User: The target is trafficking protein particle complex subunit 9-like isoform X2, from Stegostoma tigrinum.

Target sequence: MLGNQVDVFVAGKPCDCDVVVECRAGDPTSLEVKLTNQSKGTVGPFALTVIPYQDYQNGVHNNDLGNAVTSIGSNTFYIDAVKSTEDCVCSGALLFLYAGDYYLNIKFHDDNSNRELPLSWFCLPSVHVRAMDPIQQAKF

Starting binder: GPPPPAKYEVRVDVDGREEAPVPLASDEELADFVKRKYREARERRERSLIIIVPAGSLSEAYRIANLVREALQQ

The predicted pose of the binder on its target:
Amino acid sequence: MLGNQVDVFVAGKPCDCDVVVECRAGDPTSLEVKLTNQSKGTVGPFALTVIPYQDYQNGVHNNDLGNAVTSIGSNTFYIDAVKSTEDCVCSGALLFLYAGDYYLNIKFHDDNSNRELPLSWFCLPSVHVRAMDPIQQAKF
Amino acid sequence: GPPPPAKYEVRVDVDGREEAPVPLASDEELADFVKRKYREARERRERSLIIIVPAGSLSEAYRIANLVREALQQ
């Protein structure tokens, strides 16, 4: 592992490659991002930004606004210096208005220059969230 | 005098296109903003609308989520 381990939890569940984390559309969903400095030196300070997005690669078009999302909570975290073997945890929430598959893009920036830092400095998980229609949104 | 400090700095992504961040001074401005962006996206038949509202704590994030949900029900 090189440098910084990043762990992401959505709805309290760990995200990883080939894992789809389910949540309820229309309900706030917790987001936690943990950065662990696995290097021998101090890292940071820097900023961490989380941006949700959707992938429409299959060419199927839906005329409904069914994939709109409002992401609620902190998406930019300012991280002070992290000593060797220590960690930092950032917390927020997401609100997916509609059912669908969403992904989180995680970026790091130099706190002073706002330059994006190389992703090779960070061991990042894949983050795939599937928002499900809750029974409560269906009229009875 | 100086302008009132922003309570929120809201970021918007419409169909993969990032817009400039928008400072908002109050909960009322946030509710109005989200209602307008949702309506515009629906009218324009956009495929995706992502609105990011930073919050300083989890409890504040849930408060904001409820505020947004209530605004969109109107």

Advisor: All structures and effects here come from comparing computed models, not from measurements.

User: Is Y62M in the binder predicted to be harmful or helpful to the complex?

Advisor: Neither; roughly neutral, so the starting design remains the baseline. Y62, on the binder's second helix, rests against target P28, and methionine does the same. This nonpolar contact apparently needs no aromatic ring.

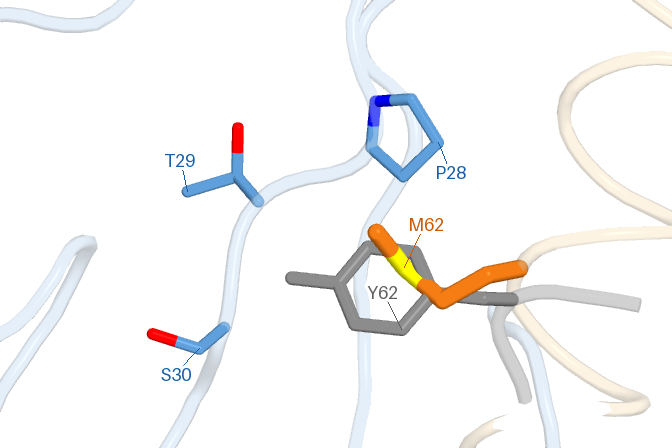
Y62M beside target P28, T29 and S30, with the old side chain gray, the new one orange and the target blue. Each close-up shows one of several predicted models, with close polar atoms joined by dashes; the discussion ignores those that don't recur across predictions.

User: Is the variant with I51L, I52K, V53G and A55N predicted to improve on the baseline?

Advisor: No, a step backward, with no reliable placement on the target. In the baseline, I51 and V53 of the binder's third strand form backbone hydrogen bonds along target V69, S71 and G73, while I52 touches target N75 and A55 touches target G73. Glycine may loosen that strand pairing, but no change is tested alone.

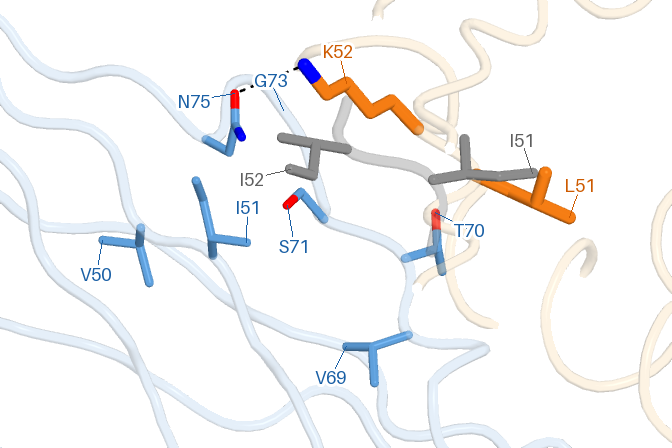
I52K and I51L with target V69, S71, G73 and N75.

User: Estimate whether R47M improves, impairs or maintains binding.

Advisor: Likely maintains. This binder loop residue trades a backbone hydrogen bond to target Y56 for packing against it. Some strand bonds to target S71 and G73 also disappear, with little predicted net effect. The baseline stays.

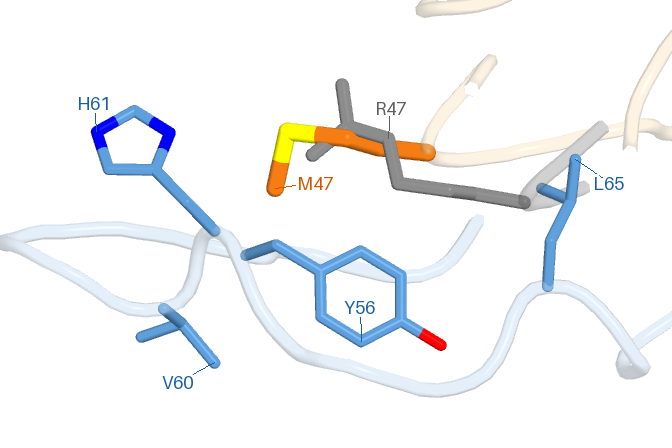
R47M near target Y56, H61 and L65.

User: Are Y38F, R47K, I50K and I52R together predicted to harm or help?

Advisor: They harm, and the model cannot dock the variant with confidence. Y38, on the binder's first helix, lies against target L65 and Y98 and hydrogen-bonds to the latter. Phenylalanine lacks the hydroxyl for that. R47K keeps its charge, but I50K and I52R put positive charges on the pairing strand, which could also be responsible.

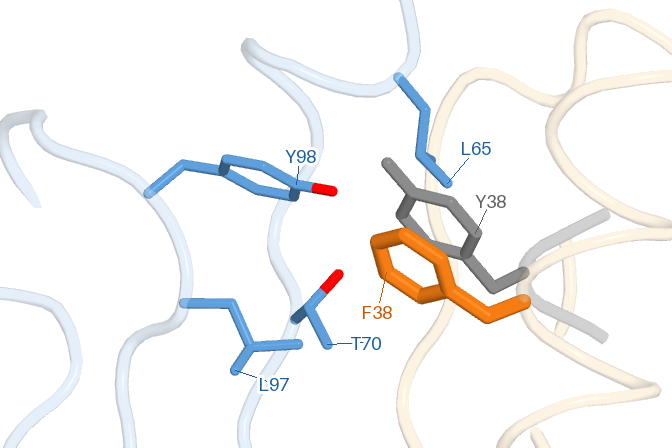
Y38F among target L65, L97 and Y98.

User: Is the variant with L49I, V53I, Y62M and N66Y a predicted improvement?

Advisor: Yes, a large one, and it becomes the baseline. On the strand, I49 keeps the backbone bond to target V69, and I53 still meets target I72 and G73. On the second helix, M62 reaches target S30 as well as P28, and Y66 covers P28, where asparagine had no lasting contact. Binder L58 and A61 also settle onto target S91 and G92. Broader helix packing may explain the gain, though no single change can claim it.

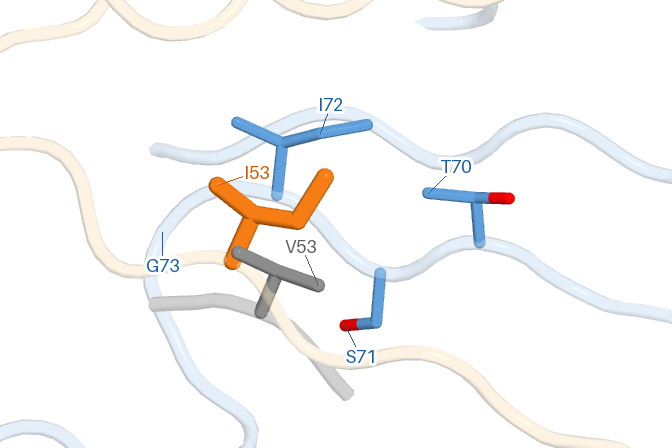
V53I beside target S71, I72 and G73.

User: Estimate how R11S, Y38F, R45L and I49V together affect binding.

Advisor: They likely impair it. Binder residue 11 loses its hydrogen bond to target N75, residue 38 loses one to the target T70 backbone, and residue 45 stays away from the interface. The binder shifts, with V49 now bonding to the backbone of target L97 instead of V69. New nonpolar contacts appear, but seemingly cannot replace the lost strand bonds to target S71 and G73.

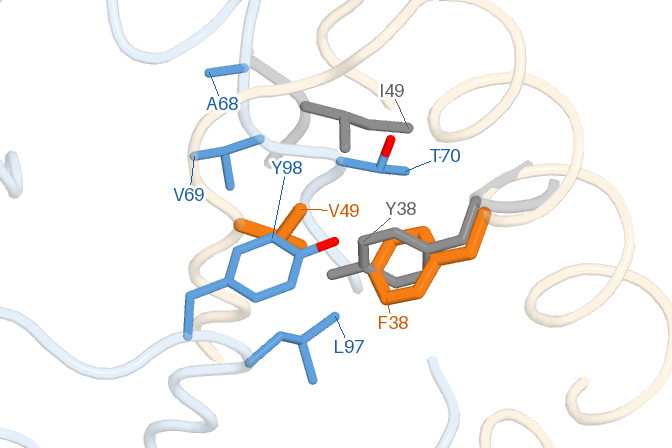
I49V and Y38F near target V69, T70 and L97, with the old binder laid onto the new pose.

User: Is I52D predicted to be harmful or helpful?

Advisor: Helpful, and it is carried forward. Isoleucine merely rests against target S74 and N75, whereas aspartate hydrogen-bonds to the N75 backbone, which plausibly suits this polar loop. Farther away, binder Y38 and R42 gain hydrogen bonds to target Y98, and Y38 meets target F140, so the benefit may not be purely local.

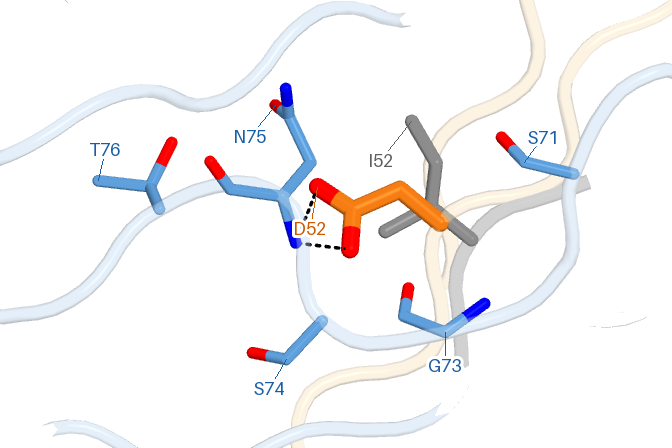
I52D beside target S74, N75 and T76.

User: Is V68S predicted to improve on the baseline?

Advisor: No, roughly equal, so valine stays. Serine at this spot on the binder's second helix still touches target I72, suggesting that valine's extra nonpolar bulk adds little.

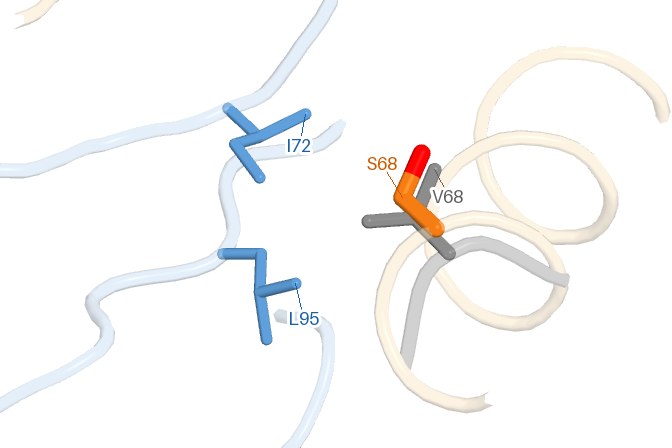
V68S near target I72 and L95.

User: Estimate whether A61F improves, impairs or maintains binding.

Advisor: Likely impairs, severely, leaving no dependable model of the complex. Binder A61 sits against target G92 and A93. Such small residues let the helix approach closely, and a phenyl ring probably cannot fit between the two surfaces.

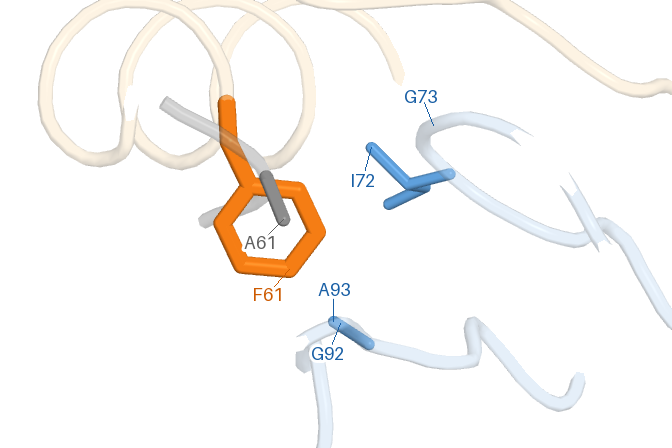
A61F facing target G92 and A93.

User: Are Y38F, A41I, D52N and R69S together predicted to harm or help?

Advisor: They harm, considerably. Binder residue 38 loses its hydrogen bonds to target Y98 and F140. Serine at 69 bonds to the target G26 backbone but gives up arginine's salt bridge to target D27. N52 still bonds to target N75, and residue 41 remains out of contact. The losses at 38 and 69 are thus the likelier causes.

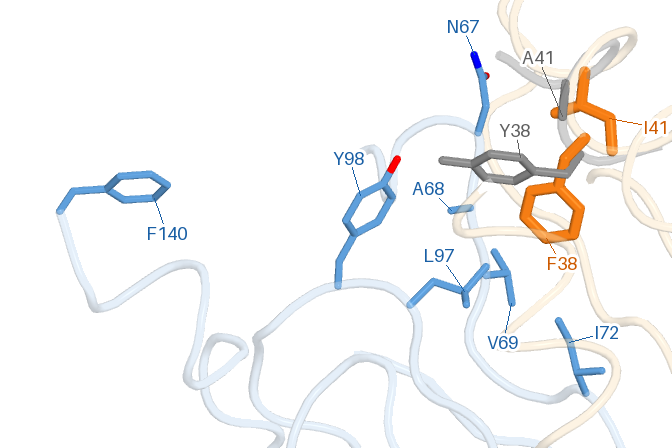
Y38F and A41I with target A68, L97, Y98 and F140.

User: Is the variant with E46Y, S57I, L58T and R69W a predicted improvement?

Advisor: No, a long step backward, and its position on the target is uncertain. In the baseline, binder E46 and S57 have little or no contact, while L58 lies against target S30 and S91. Tryptophan cannot reproduce R69's salt bridge to target D27, which is one possible cause.

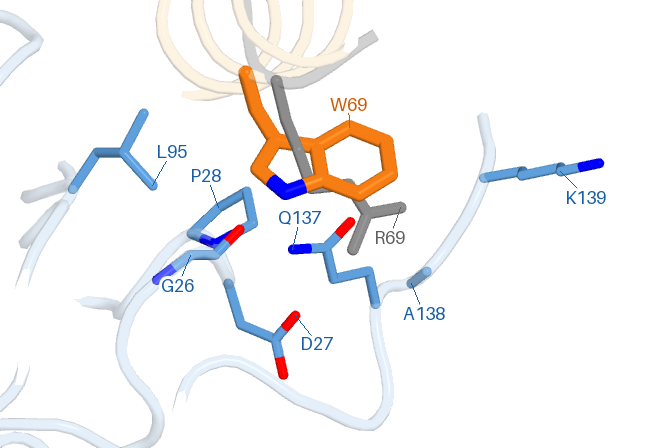
R69W near target G26, D27 and P28.

User: Estimate how F33A, E46V, I49L and L58G together affect binding.

Advisor: They likely improve it, and all are carried forward. Binder V46 gives target L65 a nonpolar partner that glutamate did not. Where I49 had come to only graze the target strand, L49 forms backbone bonds with target V69 and S71, and binder R47 also pairs with V69. G58 gives up most of leucine's contact, and residue 33 stays outside the interface. The longer strand pairing may drive the gain.

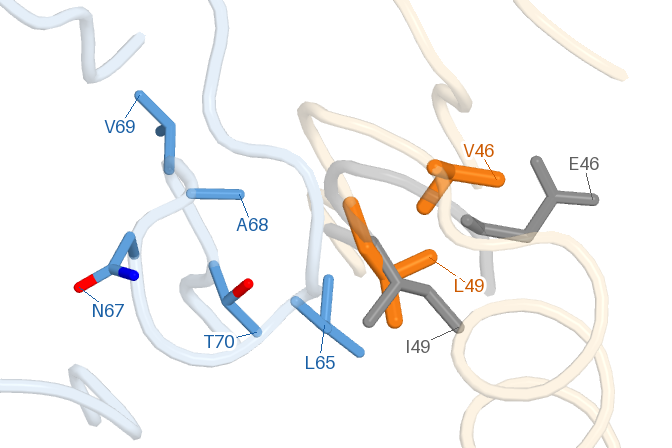
I49L and E46V along target L65, A68 and V69.

User: Are R42Y, L49F, A55I and A65Q together predicted to harm or help?

Advisor: They harm greatly, and no convincing complex emerges. In the baseline, binder R42 bonds to the target F140 backbone, L49 pairs with the target strand, A55 skims target S74, and A65 nestles against target P28. Larger side chains at 49, 55 and 65 may crowd the interface, though their effects cannot be separated.

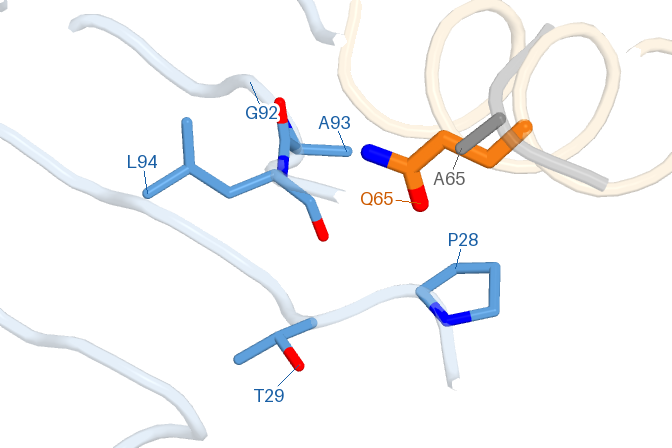
A65Q near target P28, G92 and A93, with the variant laid onto the earlier design's pose.

User: Is the variant with R45N, I51P, M62Q and Q73E predicted to improve on the baseline?

Advisor: No, it falls far behind, without a trustworthy binding position. Binder I51 makes backbone bonds with target S71 and G73. Proline has no amide hydrogen and disrupts strands, making it the main suspect. The variant also adds polarity where M62 meets target P28 and A93, and charge where Q73 meets target F140. Binder R45 has little contact to lose.

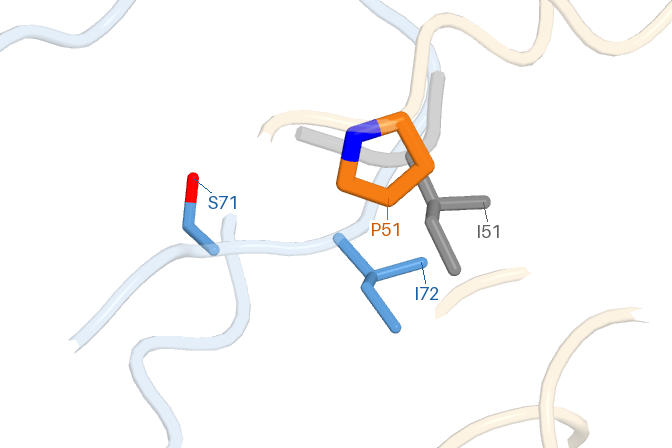
I51P beside target S71 and I72.

User: Estimate whether D52F improves, impairs or maintains binding.

Advisor: Likely maintains, and aspartate stays. Phenylalanine gives up the hydrogen bonds to target N75 and T76 but lies against target S71 and N75. Some strand pairing is lost, while binder I53 gains contact with target I72. Packing apparently compensates, so a negative charge is not essential here.

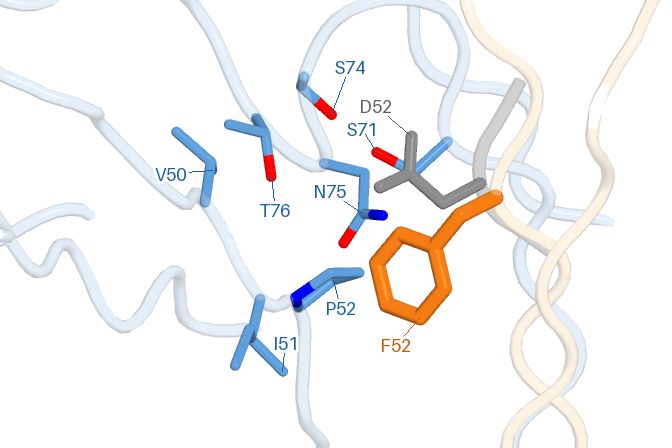
D52F with target S71, N75 and T76.

User: Are R11N, G58A, A61F and R69L together predicted to harm or help?

Advisor: They harm markedly, and the model finds no credible docking. Binder R11 and G58 only brush the target in the baseline. A61F, already damaging alone, again puts bulk against target G92 and A93, and leucine at 69 cannot form the salt bridge to target D27.

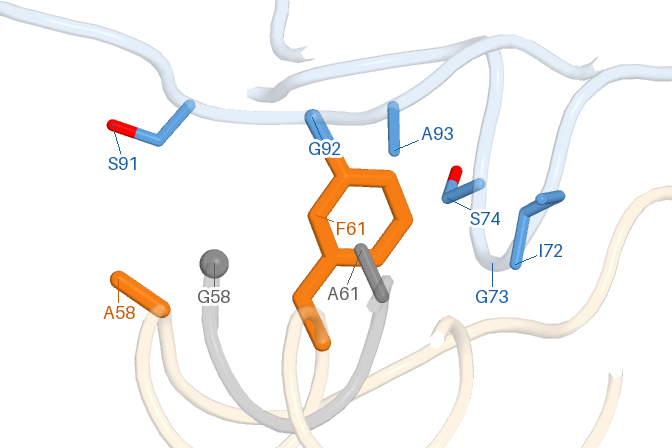
A61F and G58A near target S91, G92 and A93.

User: Which design is best overall, and what does this target want?

Advisor: The best carries F33A, E46V, I52D, V53I, L58G, Y62M and N66Y, with position 49 back at leucine. It is predicted to be far better than the start, with a confidently modelled interface.

Its sequence: GPPPPAKYEVRVDVDGREEAPVPLASDEELADAVKRKYREARERRVRSLIIDIPAGSGSEAMRIAYLVREALQQ

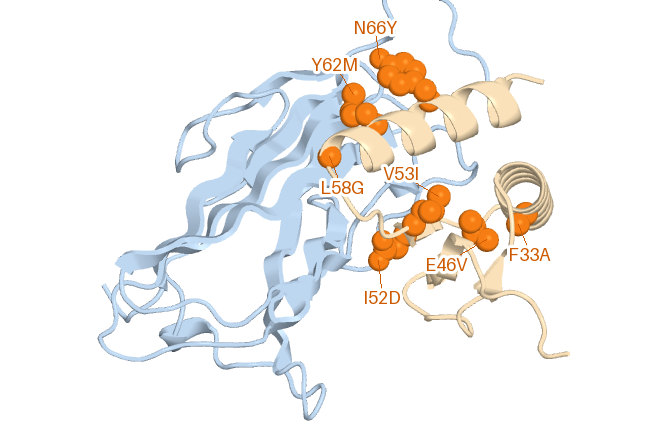
The whole final complex, with the target pale blue, the binder pale orange and side chains that differ from the start as orange spheres.

The predictions favor backbone pairing of binder residues 47 to 53 with target V69, S71 and G73, using aliphatic side chains at 49, 51 and 53. At 52, aspartate beats isoleucine, and phenylalanine does about as well as aspartate.

On the second helix, they favor a small residue at 61 against target G92 and A93, and nonpolar cover for target P28 from M62, A65 and Y66. Position 68 tolerates serine. Binder R69 pairs with target D27, Y38 bonds to target Y98 and F140, and V46 meets target L65. Every variant replacing R69 or Y38 fares worse, though always with other changes present.

The clearest thing to avoid is bulk at 61. On weaker evidence from combined changes, the predictions also disfavor proline, glycine or added positive charge within the pairing strand.